The target was a HIT family protein from Macrococcus. Its binding site consisted mostly of loops, rich in aspartates, around a hydrophobic patch partly formed by strands.

Target sequence: MKSESCHFCHQLAADQVLYETLHFKVVMDIDPIQEGHLLLIVKRHVMNYLHLKEEELTDLMNLQRQIIGIFENELDTGVTLVMNNGRMMDQQTHFHVHLIPRYQHDGFWDDTAVRERPLNIDRLIHLLKET

Starting minibinder, 74 residues: MSKEELAAKYREHRALVKKGGPGNNARAAELLAEMASHPDFPQLSIIGQLRVKKALRRGSPSPIAADILYQEFR

The binder's third helix laid Ile47 and Leu50 on that patch, while its basic side chains paired with target Asp29, Asp31 and Asp111. The preceding loop and the fourth helix also touched the target. All structures and outcomes here were predicted by computer; none was measured. Each variant was built on, and compared with, the current lead, meaning the best design up to that point.

## Variant 1: positions 43 and 72

The first mutations were Gln43 to Trp, in the loop, and Glu72 to Arg, in helix 4. Gln43 had only grazed target Arg115 and Arg117, and Glu72 had no lasting partner. Computed binding went up, making this the current lead. Arg72 hydrogen-bonded to the backbone of target Met88, a residue Trp43 also brushed. Binder Ser45 and Ile46 gained contacts with target Asn84 and Trp109, respectively. Anchoring the target's Met88 loop probably helped, though neither mutation was tested alone.

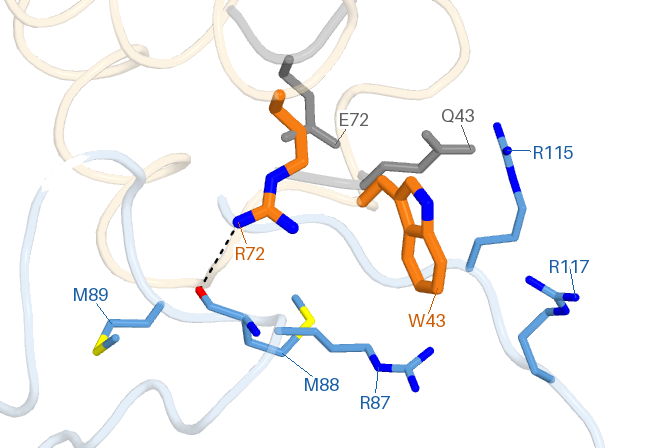
Gln43 to Trp and Glu72 to Arg, old side chains gray and new ones orange, with target Met88, Arg115 and Arg117 in blue. Only one of the repeated predictions is pictured each time, with dashes for its possible hydrogen bonds; the text follows the consensus of the predictions, so the two can differ.

## Variant 2: position 51

Arg51 to Lys changed a helix 3 residue that formed salt bridges with target Asp29 and Asp90 and bonded to the Asp31 backbone. Computed binding rose, and the mutation was kept. Lysine retained only the Asp29 bridge and packing against Asp31, so the contacts did not explain the gain.

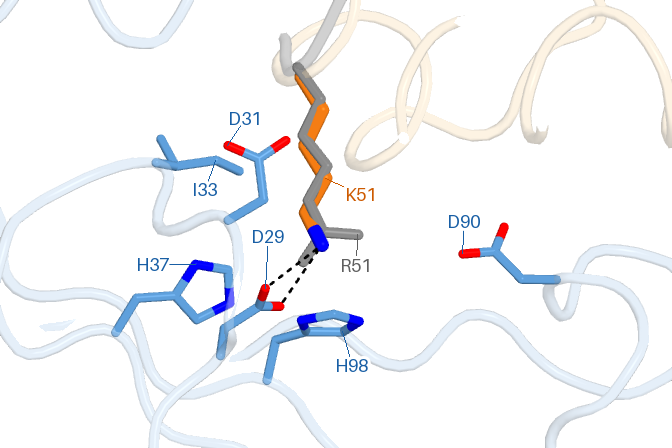
Arg51 to Lys among target Asp29, Asp31 and Asp90.

## Variant 3: positions 42 and 45

Pro42 to Asn and Ser45 to Asp altered the binder's loop, where proline rested on target Ala113 and Val114 and serine hydrogen-bonded to target Asn84. Computed binding fell sharply, and the binder could not be placed reliably. Losing proline may have loosened the loop, or target Asp90 may have repelled the new carboxylate.

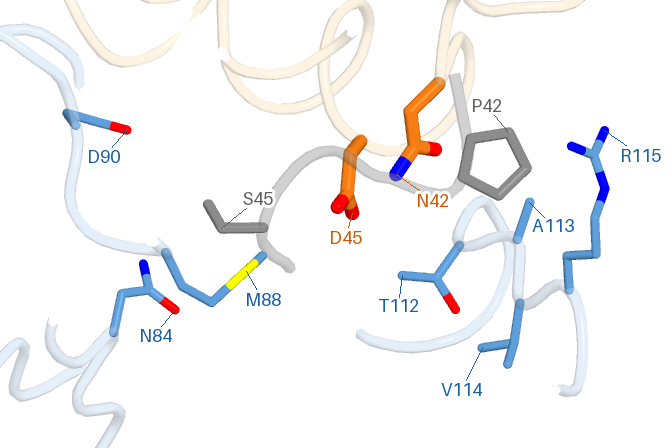
Pro42 to Asn and Ser45 to Asp, with target Asn84, Asp90 and Ala113.

## Variant 4: positions 54 and 71

Lys54 to Phe, in helix 3, came with Gln71 to Arg, in helix 4. The lysine had bonded to the backbone of target Pro32, and the glutamine lay against target Gln91. Computed binding dropped steeply, leaving no dependable complex. Phenylalanine's side chain cannot donate that hydrogen bond, which may have mattered.

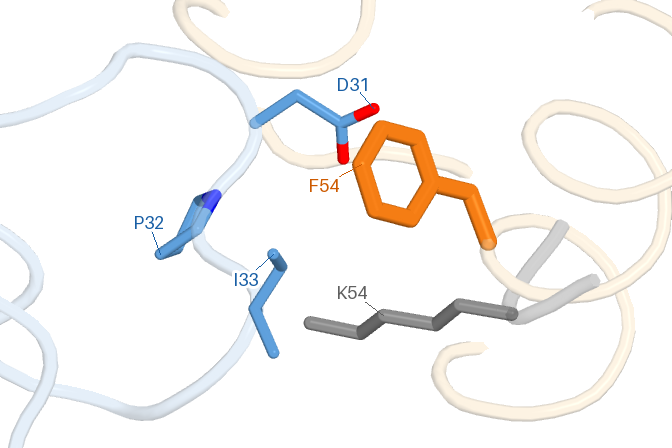
Lys54 to Phe beside target Asp31, Pro32 and Ile33.

## Variant 5: positions 54 and 71 again

Lys54 to Leu and Gln71 to His replaced the same partners of target Pro32 and Gln91. Again computed binding went far down, with the docking uncertain. Losing Lys54 was a plausible common cause, although position 71 changed both times too.

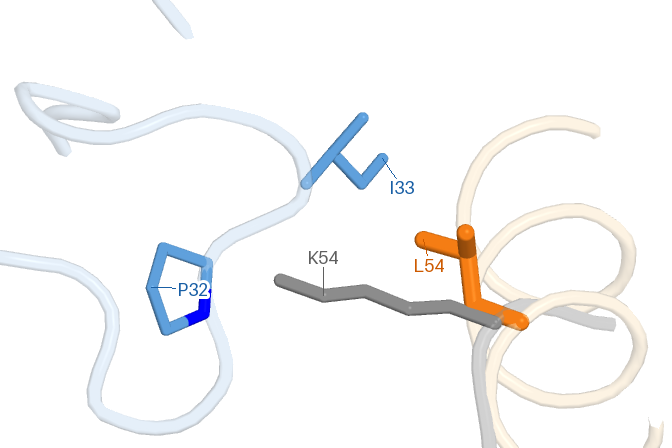
Lys54 to Leu beside target Pro32 and Ile33.

## Variant 6: position 53

Lys53 to Phe replaced a helix 3 side chain lying against target Asp111. This alone sent computed binding far down, and no clear binding mode remained. An aromatic ring was probably a poor neighbour for a carboxylate that lysine's charge had complemented.

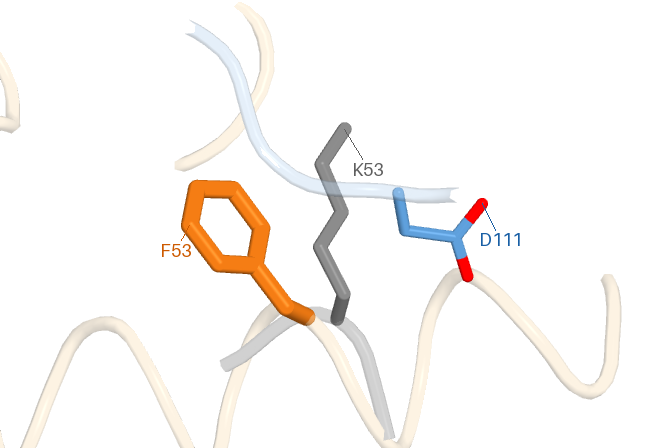
Lys53 to Phe next to target Asp111.

## Variant 7: position 50

Leu50 to Ile reshaped the residue seated on target Ile33, Phe108 and Thr112. Computed binding went up, and this became the current lead. Isoleucine kept those partners, while binder Lys54 gained a bond to the target's Ile33 backbone. Binder Pro42 and Arg72 lost contacts with target Val114 and Arg87, respectively. The different branching may have seated the helix better.

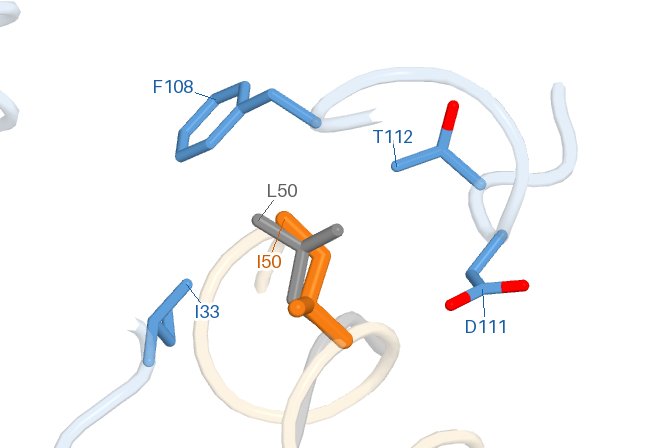
Leu50 to Ile against target Ile33, Phe108 and Thr112.

## Variant 8: position 71

Gln71 to Asn shortened the side chain resting on target Gln91. Computed binding was essentially unchanged, so the current lead stayed. Asparagine scarcely reached Gln91, suggesting that this contact had contributed little.

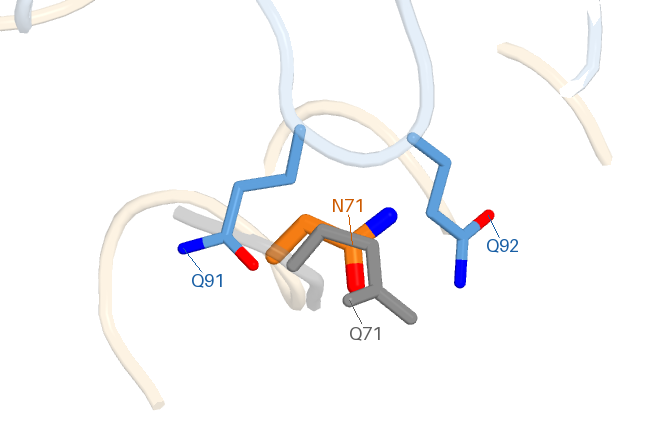
Gln71 to Asn near target Gln91 and Gln92.

## Variant 9: positions 51 and 64

Lys51 to Glu was paired with Ile64 to His. Lysine had bridged to target Asp29, and isoleucine, in helix 4, covered target Ile30 and Asp31. A large fall in computed binding followed, with no trustworthy arrangement. Repulsion among the aspartates was a likely cause, though lost hydrophobic packing could have contributed.

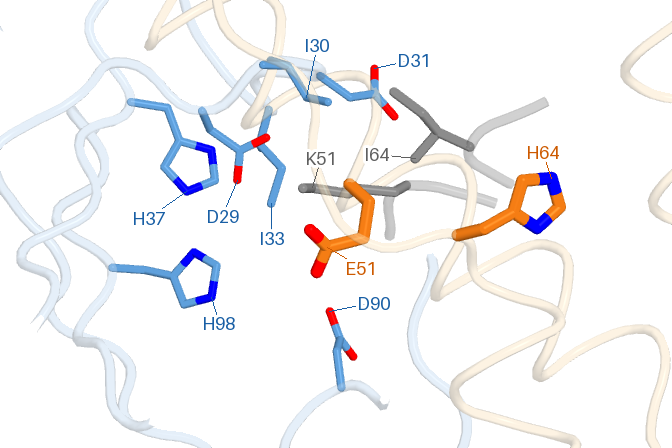
Lys51 to Glu and Ile64 to His, with target Asp29, Ile30 and Asp31.

## Variant 10: positions 49 and 50

Gln49 to Ser and Ile50 to Val shortened neighbours on helix 3. Glutamine had bonded to the target's Ala113 backbone, and isoleucine sat on the hydrophobic patch. Computed binding went down heavily, and the interface was left undefined. Either shorter side chain may have failed to reach its partners.

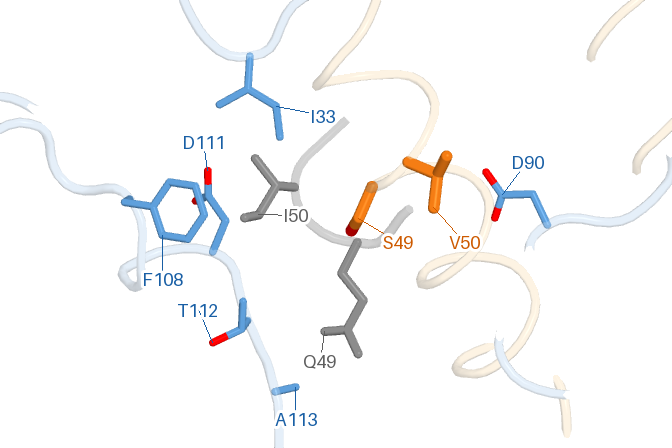
Gln49 to Ser and Ile50 to Val, with target Ile33, Phe108 and Ala113.

## Variant 11: positions 50 and 53

Ile50 to Trp and Lys53 to Tyr put aromatics where the binder met the hydrophobic patch and target Asp111. Computed binding plunged, with no convincing placement. Tryptophan may have been too bulky, and a ring at 53 had already been costly alone.

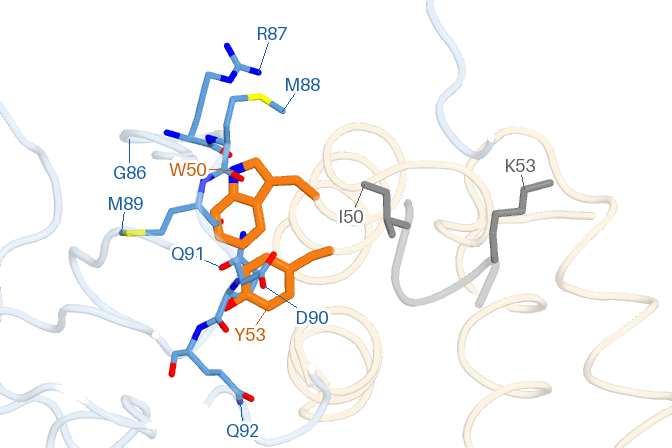
Ile50 to Trp and Lys53 to Tyr, with target Gly86 through Gln92.

## Variant 12: positions 50 and 54

Ile50 to Val returned alongside Lys54 to Glu. Isoleucine had contacted target Ile33, Phe108 and Thr112, and lysine the target backbone at Pro32 and Ile33. The loss of computed binding was large, and the binder's position uncertain. Glutamate cannot donate hydrogen bonds to carbonyls, a possible cause, though valine may have shared the blame.

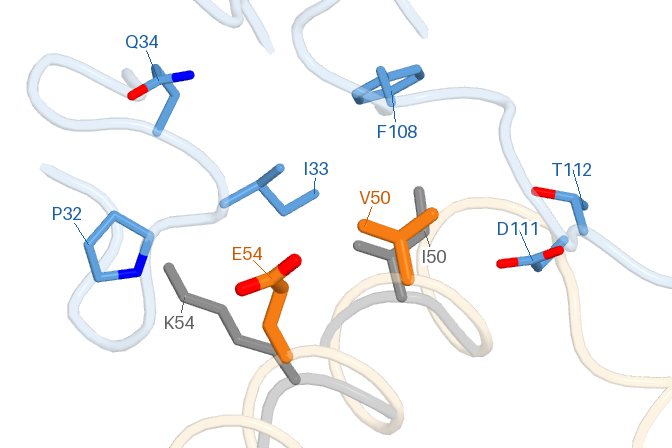
Ile50 to Val and Lys54 to Glu, with target Pro32, Ile33 and Phe108.

## Variant 13: position 45

Ser45 to Gln lengthened a loop residue tucked against target Asn84. Computed binding went far down, and no reliable complex emerged. There was probably room only for a small side chain, which would also fit the earlier aspartate variant.

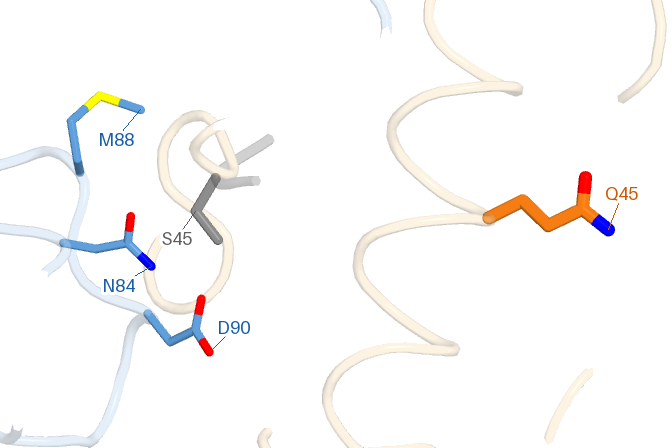
Ser45 to Gln near target Asn84, Met88 and Asp90.

## Variant 14: positions 57 and 71

Arg57 to Glu and Gln71 to Ala changed helix 3's salt-bridge partner for target Asp111 and the residue against target Gln91. Computed binding fell a long way, although the binder still docked. Ala71 kept touching Gln91, but Glu57 had no stable partner. Binder Trp43 and Arg72 let go of target Met88, while Trp43 reached target Arg117 and binder Lys53 bonded to the Asp111 backbone. Since position 71 had tolerated shortening, the charge reversal was the likelier cause.

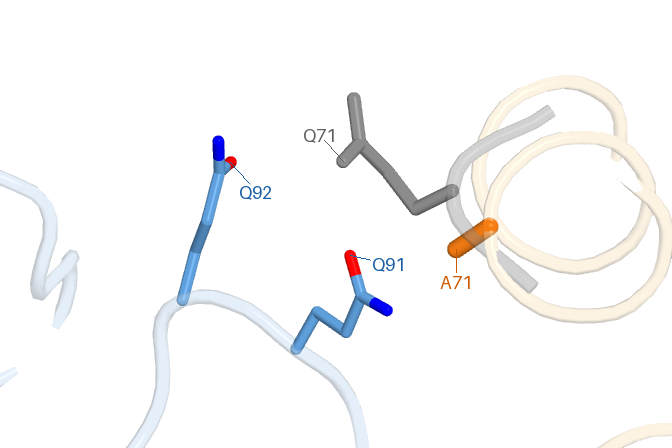
Gln71 to Ala near target Gln91 and Gln92.

## Variant 15: positions 46 and 51

Ile46 to Phe was combined with Lys51 to Arg. Isoleucine, in helix 3, had nestled against target Trp109 and Thr112, and lysine paired with target Asp29. Computed binding dropped severely, without a settled binding mode. The ring may have crowded the patch, but arginine had also been the less favored residue at 51.

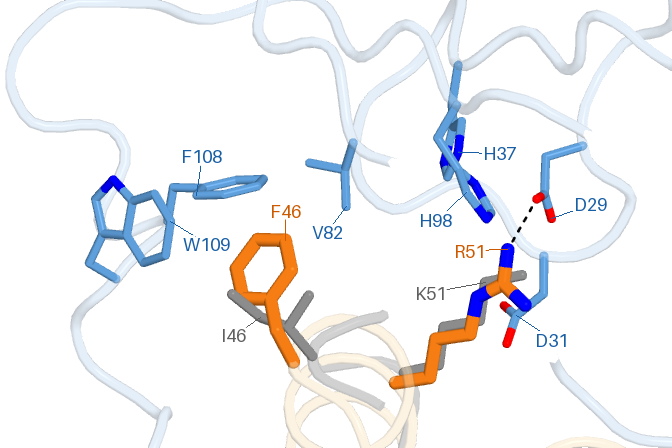
Ile46 to Phe and Lys51 to Arg, with target Asp29, Val82 and Trp109.

## Variant 16: position 51 alone

Lys51 to Arg was then made by itself, at the contact with target Asp29 and Asp31. Computed binding went down, even though arginine added salt bridges to target Asp31 and Asp90 and a backbone hydrogen bond. Again, contacts did not explain the preference for lysine. The previous variant's steeper fall suggested that Phe46 carried its own cost.

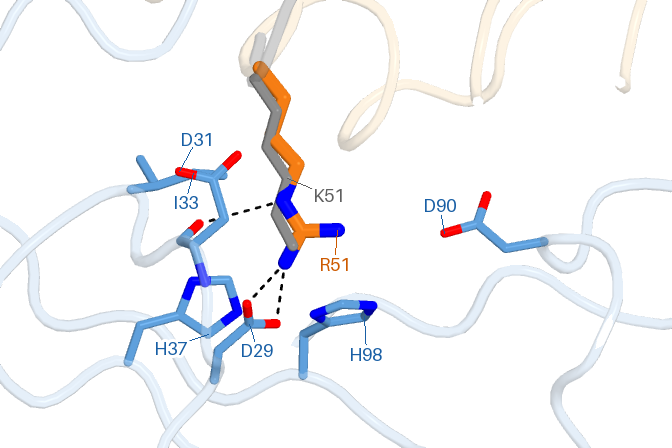
Lys51 to Arg among target Asp29, Asp31 and Asp90.

## Variant 17: positions 47 and 71

Ile47 to Thr came with Gln71 to Tyr. Isoleucine had lain against target Ile33, Val82 and His98, and glutamine against target Gln91. Computed binding rose, and both mutations were kept. Threonine preserved that packing and hydrogen-bonded to target Asn84, tyrosine spanned target Gln91 and Gln92, and binder Ser45 gained a bond to target Asp90. Either the new polar bonds or the broader packing could have been responsible.

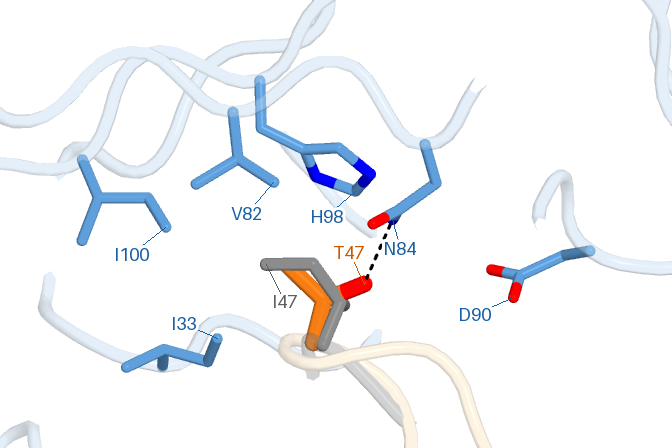
Ile47 to Thr among target Ile33, Val82, Asn84 and His98.

## What the predictions favored

Variant 17 was the best overall, with computed binding far above the start. It carried Gln43 to Trp, Ile47 to Thr, Leu50 to Ile, Arg51 to Lys, Gln71 to Tyr and Glu72 to Arg.

Final sequence: MSKEELAAKYREHRALVKKGGPGNNARAAELLAEMASHPDFPWLSITGQIKVKKALRRGSPSPIAADILYYRFR

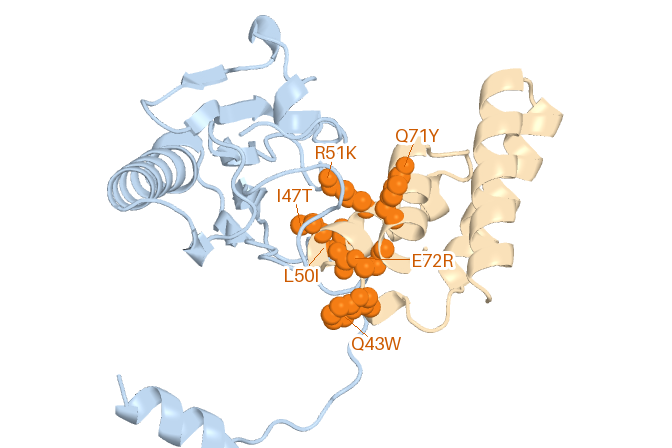
The final complex, with the target pale blue, the binder pale orange and mutated side chains as orange spheres.

The predictions favored a helix with medium-sized aliphatic residues on the hydrophobic patch: binder Ile46 against target Trp109, and binder Ile50 against target Ile33 and Phe108. Around these they favored positive charge, with binder Lys51 facing target Asp29, binder Lys53 and Arg57 facing target Asp111, and binder Lys54 bonding to the target backbone.

Small hydroxyl residues at binder positions 45 and 47 suited target Asn84 and Asp90. At the rim, binder Trp43, Tyr71 and Arg72 engaged the target loop from Arg87 to Gln92, while binder Pro42, Gln49 and Ile64 held other edges, though none of these rim residues was tested separately.

The clearest things to avoid were phenylalanine at 53, glutamine at 45 and, less severely, arginine at 51. Paired mutations also argued, less directly, against acidic residues at 45, 51, 54 or 57, hydrophobic replacements for Lys54, aromatics at 46 or 50, and valine at 50.